# Mutating a nanobody against the TIAM2 PDZ domain

The target was the PDZ domain of human Rho guanine nucleotide exchange factor TIAM2.

Target sequence: DVQLTKTGSVCDFGFAVTAQVDERQHLSRIFISDVLPDGLAYGEGLRKGNEIMTLNGEAVSDLDLKQMEALFSEKSVGLTLIARPPD

Starting nanobody, numbered sequentially rather than by an antibody scheme: QVQLQQSGGGLVQAGGSLRLSCAASGRTSGLYYMGWFRQAPGKEREFVGGIFLLSGSTTYADSVRGRFTISRDDAKATVYLQMNSLKPEDTAVYYCATNNGFFVTEDENYLDIWGQGTQVTVSS

Predicted complex (target, then binder):
């Protein structure tokens, strides 16, 4: 588990993601696309290529893009995620 | 909202060099990627290269690898495309592009913020 407890936008955590969408343009998988060296996410062990499996206890496959954007835009909430290394 | 203002470009002889600039203005704190694309008359727009703005990692199309270099000046919110060893086939309108959001992608179909374009013409 990775818990990012700082209030603010996702850019304050120091990582960015890319998404794979299925044939119906629904979100299927999310990967870490970039990580700020020595930032919060880096310090918690996140690296480019990690796949995000859950966000705040919910599987990525159960969320749509709008829900994901809302989670990442929320200012005053910590972010808990489970990520695994690149394949 | 972010706006991209391009500069540089022009006419140069084969073997020469040019540096293109892409300056971001407005709310730039949410920019995580900048891509460069080009389009020659009668051809489809093609990817040239890009930079991931958190790490500074760069990628390049095979046709320009070793000749083009992407760099940045974070204080000026500007990304540069240094083009060396230019060839007539590099003649095109060059564009920079990004999206202002959390989901970073190199896919031009999901880049929604584009610079105005700049012409590069390489004479033989």
């Amino acid at each position: 588990d990775v818990q990012l407890t700082k209030t603010g936008s996702v850019c304050d955590f120091g990582f960015a993601v890319t998404a794979q969408v299925d044939e119906r343009q629904h979100l299927s998988r999310i990967f870490i696309s970039d990580v700020l060296p020595d930032g919060l996410a880096y310090g918690e062990g996140l690296r480019k290529g990690n796949e995000i499996m859950t966000l705040n206890g919910e599987a990525v496959s159960d969320l749509d893009l709008k829900q994901m954007e809302a989670l990442f835009s929320e200012k005053s909430v910590g972010l808990t995620l489970i990520a695994r290394p690149p394949d | 909202q972010v706006q991209l203002q391009q500069s540089g470009g022009g006419l140069v002889q084969a073997g020469g060099s040019l540096r293109l600039s892409c300056a971001a203005s407005g709310r730039t704190s949410g920019l995580y990627y900048m891509g460069w694309f080009r389009q020659a008359p009668g051809k489809e727009r093609e990817f040239v290269g890009g930079i991931f703005l958190l790490s500074g990692s760069t990628t390049y199309a095979d046709s320009v690898r070793g000749r083009f270099t992407i760099s940045r000046d974070d204080a000026k919110a500007t990304v540069y495309l240094q083009m060396n060893s230019l060839k007539p086939e590099d003649t095109a309108v060059y564009y920079c592009a990004t999206n202002n959001g959390f989901f970073v992608t190199e896919d031009e179909n999901y880049l929604d913020i584009w610079g105005q374009g700049t012409q590069v013409t390489v004479s033989s």

All structures and effects on binding described here were computed predictions, not measurements.

## Round 1

Three binder mutations came together: F to W at position 52 in CDR2, and F to I at position 103 and T to Y at position 105 in CDR3. F52 had touched target D34, F103 had rested against target V17, A19, L65 and M68, and T105 had only grazed target T18.

The combination seemed to help predicted binding greatly and became the parent sequence, the base for further mutations. W52 spread across target A16, S33 and D34, I103 met target V17, M68 and F72, and Y105 reached target A19, V21 and L65. Binder S57 also gained a hydrogen bond to target K48. Fuller coverage of nonpolar surface probably helped, though no single mutation could be credited.

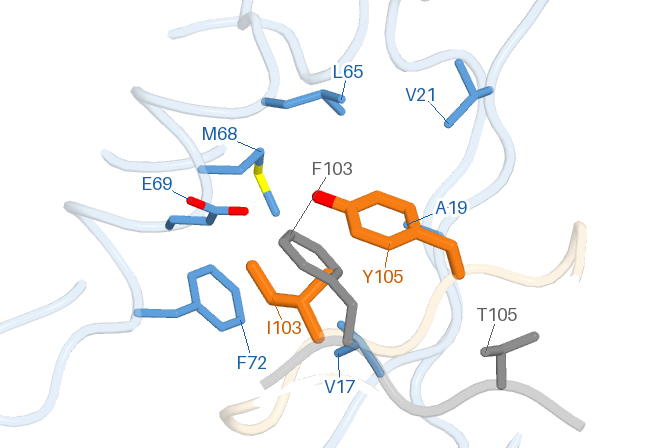
F to I at position 103 and T to Y at position 105, with old side chains gray, new ones orange, and target residues including V17, V21, L65 and F72 blue. These views use one predicted model apiece and draw its polar contacts as dashes; only those that persist from model to model count as bonds in the text.

## Round 2

The mutation was D to N at position 107, a CDR3 site without lasting target contact.

Predicted association was disfavored relative to the parent sequence, which was kept. N107 made no steady contact either, while binder Y32 and L54 lost their packing against target D12 and V35, respectively. These distant changes did not clearly explain why removing the charge hurt.

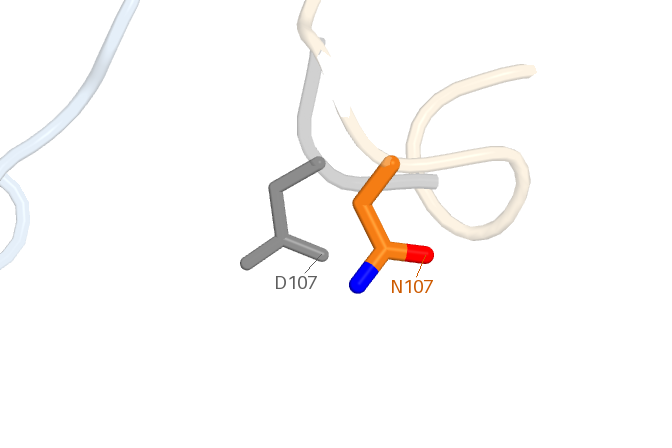
D to N at position 107, with no target residue close enough to draw.

## Round 3

Next came W to M at position 52, where tryptophan had covered target A16, S33 and D34.

The computed effect was a reduction in binding, so W52 stayed. Methionine touched only target D34, and the binder shifted its pose. A broad, rigid ring probably braced the binder against these strands better than a slender, flexible chain.

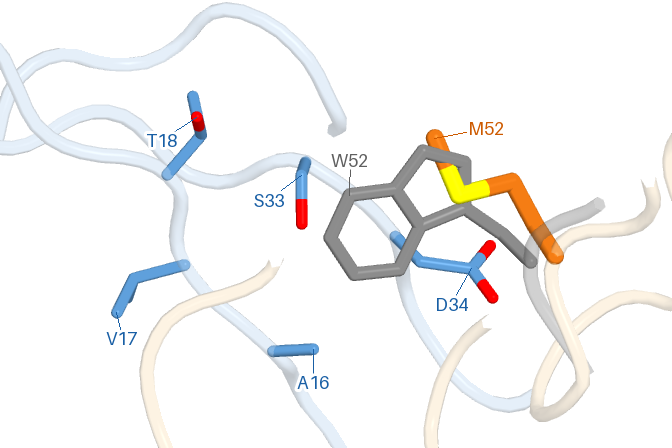
W to M at position 52, beside target A16, S33 and D34.

## Round 4

This round paired F to L at position 102 with Y to F at position 105. In CDR3, F102 had touched target F15, A16 and F72, and Y105 had touched target A19, V21 and L65.

Relative to the parent sequence, the pair weakened the modelled association and was dropped. L102 kept a backbone hydrogen bond to target V17 but lost target F15, and F105 lost target A19. Either smaller side chain might have loosened the fit.

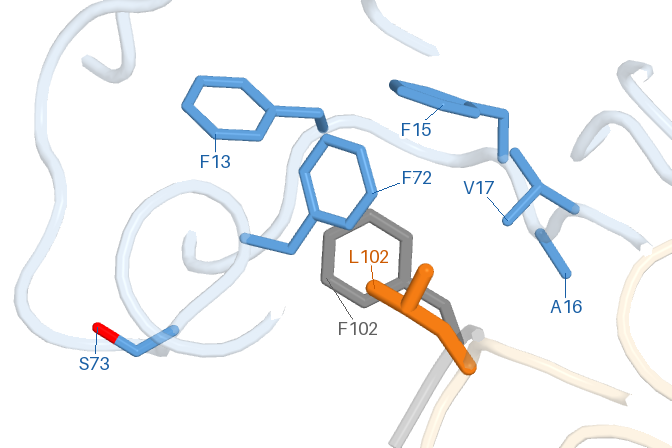
F to L at position 102, near target F15, A16, V17 and F72.

## Round 5

The mutations were L to Y at position 54 in CDR2 and Y to S at position 110 in CDR3. L54 had nestled among target G14, F15, D34, V35 and L36, while Y110 had leaned on target V21.

In silico, this looked like a large downgrade, and the parent sequence stood. Y54 kept leucine's contacts and added target A16, but S110 lost its hold, and binder F102 lost its backbone bond to target V17. Crowding at 54 or lost packing at 110 could have disturbed CDR3.

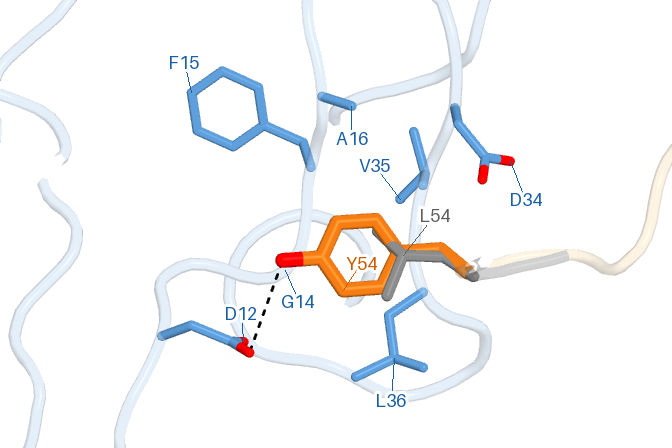
L to Y at position 54, among target G14, F15, D34 and L36.

## Round 6

F to P at position 102 came with E to A at position 106, both in CDR3. F102 had contacted target F15, A16 and F72. E106 had touched target T18 and Q20, hydrogen bonding to Q20 and to the backbone of target A19.

This binder was predicted to bind more tightly and became the parent sequence. P102 met target V10, A16 and F72 and kept the backbone bond to target V17, while A106 retained only its backbone bond. Binder I103 and Y105 gained contacts with the target helix at E69 and M68, respectively. Proline may have stiffened the loop in a useful shape, although its effect was not separated from alanine's.

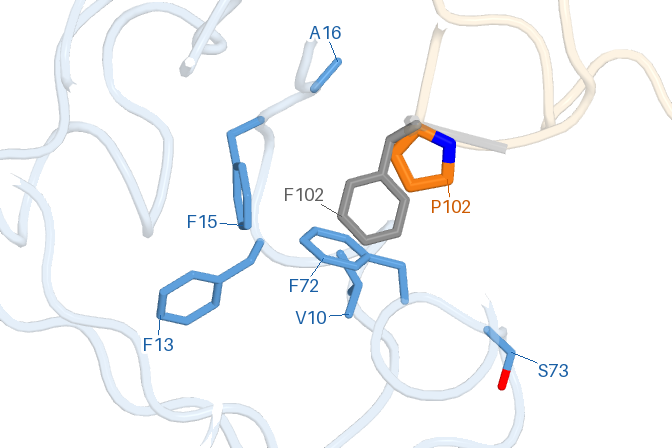
F to P at position 102, near target V10, F15, A16 and F72.

## Round 7

The single mutation was P to Y at position 102, where proline had sat against target V10, A16 and F72.

It seemed to hurt predicted binding badly, and P102 was retained. Y102 traded target A16 for C11, while binder Y32 lost its own contact with that cysteine. Losing proline's restraint or displacing Y32 may have mattered. Since phenylalanine had been accommodated earlier, an aromatic ring alone was an incomplete explanation.

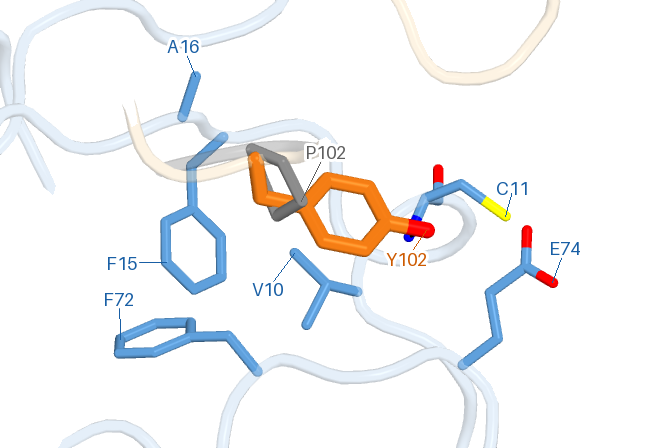
P to Y at position 102, beside target V10, C11, A16 and F72.

## Round 8

P to Q at position 102 was combined with I to T at position 103. P102 had touched target V10, A16 and F72, and I103 had bridged target strand residue V17 and helix residues M68, E69 and F72.

Modelled association was strongly disfavored, leaving the parent sequence unchanged. The pose moved, with Q102 touching only target F72 and T103 only target M68. Hydrogen bonds from binder L53 and S57 also disappeared. Polar side chains probably suited this largely nonpolar groove poorly.

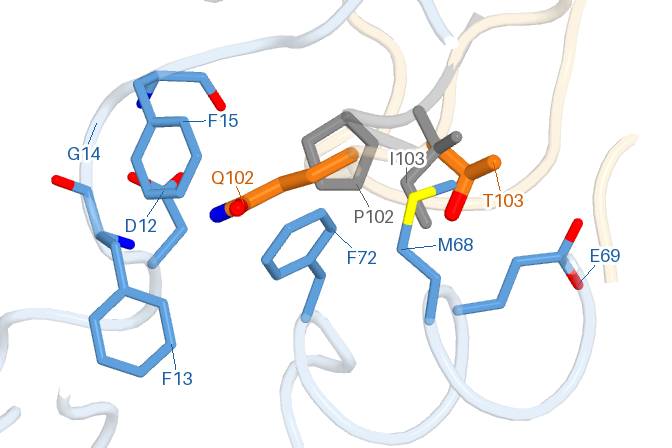
P to Q at position 102 and I to T at position 103, near target F15, M68 and F72.

## Round 9

The mutation was V to I at position 104 in CDR3. The valine's backbone had hydrogen bonded to the backbones of target V17 and A19, as neighboring strands do in a sheet.

The computed effect on binding was an improvement, and I104 entered the parent sequence. The contacts were unchanged and did not explain the gain. Isoleucine may have preserved valine's strand-favoring beta branch while adding useful bulk.

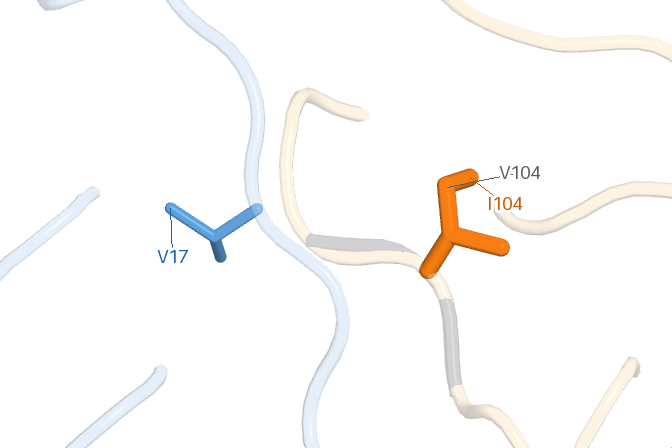
V to I at position 104, beside target V17.

## Round 10

L to Y at position 54 was paired with I to L at position 104. L54 had contacted target G14, F15, D34 and L36, and I104 had paired with the target backbone at V17 and A19.

The mutations greatly weakened the predicted association and were discarded. Y54 added contact with target V35 and a hydrogen bond to the backbone of target C11. L104 kept the strand pairing, but binder Y110 lost target V21. Both variants carrying Y54 had fared poorly, suggesting that it was too bulky, but neither isolated it, and this one also removed the beta branch at 104.

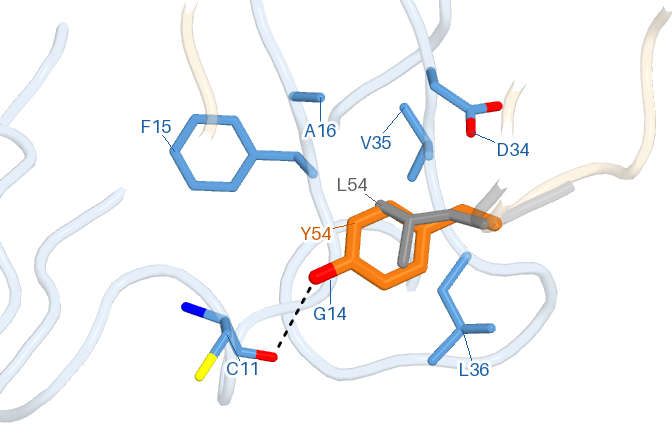
L to Y at position 54, near target C11, F15, D34 and V35.

## Round 11

Three neighbors changed: I to V at position 104, Y to T at position 105 and A to D at position 106. I104 and A106 had bonded to the target strand through their backbones. Y105 had covered target A19, V21, L65 and M68 and hydrogen bonded to target E69.

Computationally, this looked like a downgrade and was not kept. The backbone bonds survived, and D106 gained contacts with target Q20 and V21, but T105 merely brushed the strand and no longer reached the helix. Losing the ring probably added to the cost of undoing round 9.

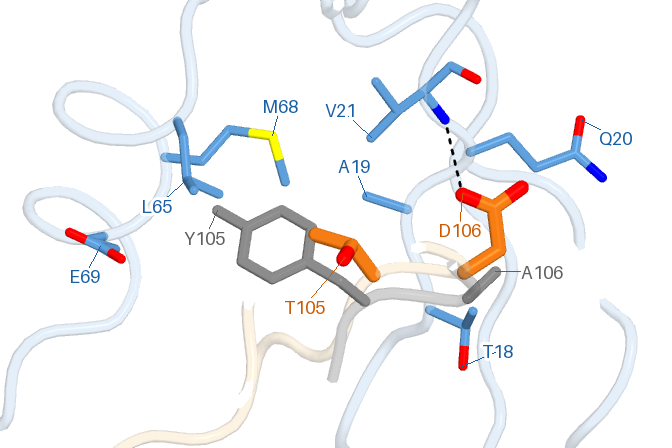
Y to T at position 105 and A to D at position 106, near target A19, Q20, V21 and L65.

## Round 12

CDR2 received L to K at position 54, S to V at position 55 and S to Q at position 57. L54 had lain against target G14, F15, D34 and L36, while S55 and S57 had hydrogen bonded to target D34 and K48, respectively.

This binder was expected to bind far more loosely and was set aside. It could not be placed reliably, so its contacts were unknown. Plausible costs included a charge on leucine's nonpolar patch and loss of the hydroxyl facing target D34.

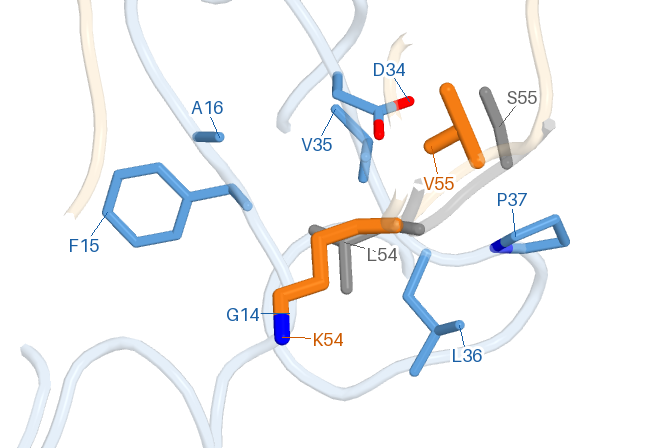
L to K at position 54 and S to V at position 55, overlaid on the parent pose near target F15, D34 and L36.

## Round 13

The mutations were L to D at position 54, I to F at position 104 and A to I at position 106. L54 had occupied the patch around target F15 and D34, while I104 and A106 had run alongside the strand carrying target V17 and A19.

Together they seemed to hurt predicted binding severely, and none was retained. No dependable pose emerged. D54 might have repelled target D34, and the larger CDR3 side chains might have obstructed strand pairing.

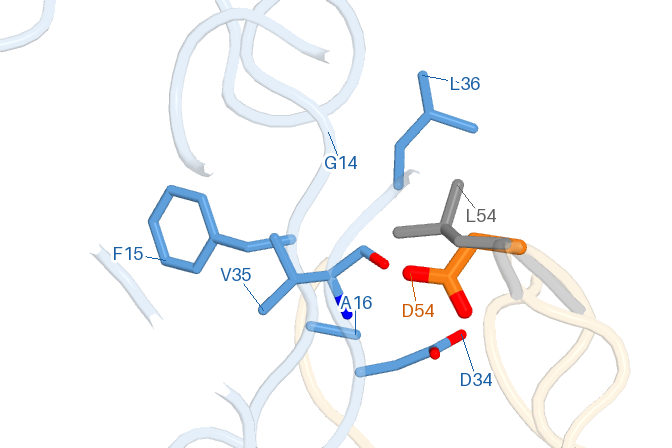
L to D at position 54, overlaid on the parent pose beside target F15, D34 and L36.

## Round 14

This round tested Y to L at position 110, where tyrosine had touched target V21.

Predicted association was on par with the parent sequence, which kept Y110. Leucine also reached target V21, suggesting that nonpolar contact sufficed here without the ring or its hydroxyl.

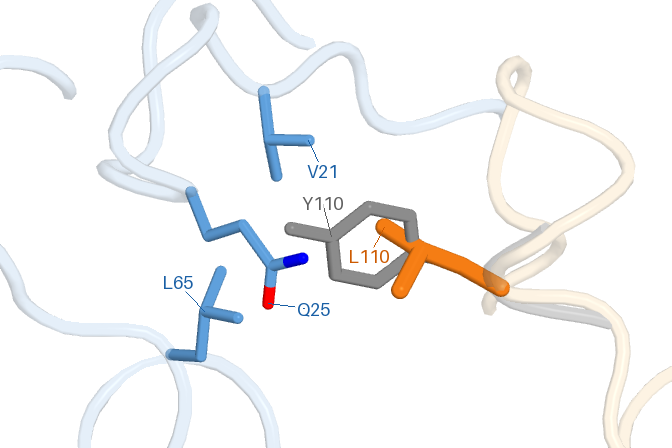
Y to L at position 110, near target V21, Q25 and L65.

## Round 15

The mutation was I to Y at position 103, where isoleucine had sat among target V17, M68, E69 and F72.

The modelled effect was a reduction in binding, so I103 stayed. Y103 kept the helix contacts but lost target V17, and binder P102 and Y110 lost target V10 and V21, respectively. The long, polar-tipped ring probably fitted between strand and helix less well.

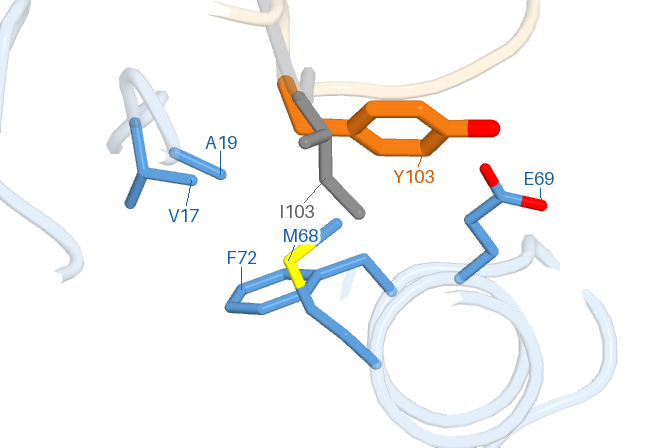
I to Y at position 103, among target V17, M68, E69 and F72.

## Round 16

S to P at position 55 accompanied Y to R at position 105. S55 had hydrogen bonded to target D34 through both backbone and side chain, and Y105 had engaged target A19, V21, L65, M68 and E69.

The pair sharply weakened the computed association and was rejected. The binder's placement was uncertain. Proline lacks both the backbone NH and the hydroxyl of serine, and arginine would bring charge to a mostly nonpolar patch, so either could have been responsible.

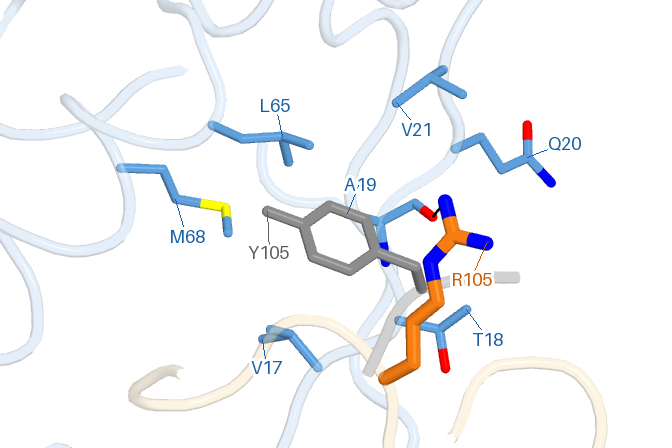
Y to R at position 105, near target A19, V21, L65 and M68.

## Round 17

I to D at position 103 replaced the side chain touching target V17, M68, E69 and F72.

In silico, this looked like a major downgrade, and the parent sequence stood. There was no trustworthy pose to inspect. Burying aspartate would mean stripping water from a charge close to the similarly charged target E69, a likely reason for the loss.

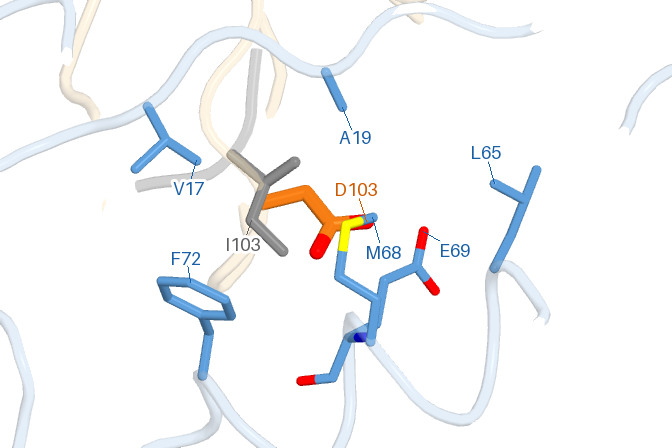
I to D at position 103, overlaid on the parent pose among target V17, M68, E69 and F72.

## Round 18

I to K at position 103 came with Y to F at position 110. I103 had filled the space between target V17 and the helix, and Y110 had contacted target V21.

This binder was predicted to bind much more loosely and was not adopted. Its position on the target was unresolved. Lysine was the likelier cause, since position 110 had tolerated leucine and position 103 had not tolerated aspartate, but the mutations were not tested separately.

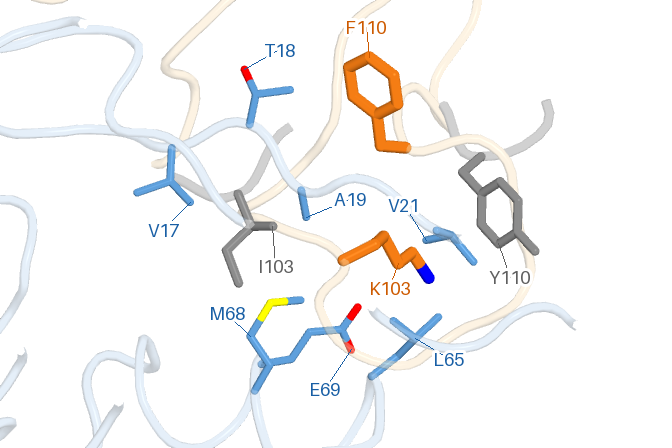
I to K at position 103 and Y to F at position 110, overlaid on the parent pose near target V17, V21, M68 and E69.

## What the target favored

The best design came from round 9 and was predicted to bind far better than the start. It carried W52, I103 and Y105 from round 1, P102 and A106 from round 6, and I104.

Final sequence: QVQLQQSGGGLVQAGGSLRLSCAASGRTSGLYYMGWFRQAPGKEREFVGGIWLLSGSTTYADSVRGRFTISRDDAKATVYLQMNSLKPEDTAVYYCATNNGPIIYADENYLDIWGQGTQVTVSS

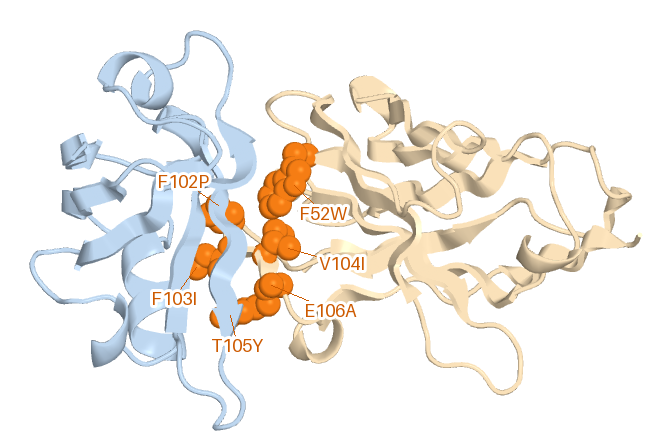
The final complex, with the target pale blue, the binder pale orange and side chains that differ from the start as orange spheres.

The predictions favored a CDR3 that paired its backbone with target V17 and A19 while filling the groove between that strand and the helix. Binder position 103 did best with compact, nonpolar isoleucine, and position 104 preferred isoleucine to valine. The best combination also had proline at 102, a tyrosine spanning strand and helix at 105, and alanine at 106. At 110, tyrosine and leucine served about equally well against target V21.

In CDR2, the predictions favored a broad aromatic at 52, with leucine retained at 54 and serines at 55 and 57 bonding to target D34 and K48. The evidence for those retained residues came only from combined mutations.

The clearest things to avoid were aspartate at 103 and tyrosine at 102, followed by tyrosine at 103, methionine at 52 and, for unclear reasons, asparagine at 107. The predictions also disfavored combinations that put other polar or charged residues into the groove, or bulk or charge at 54, even when a larger side chain added contacts.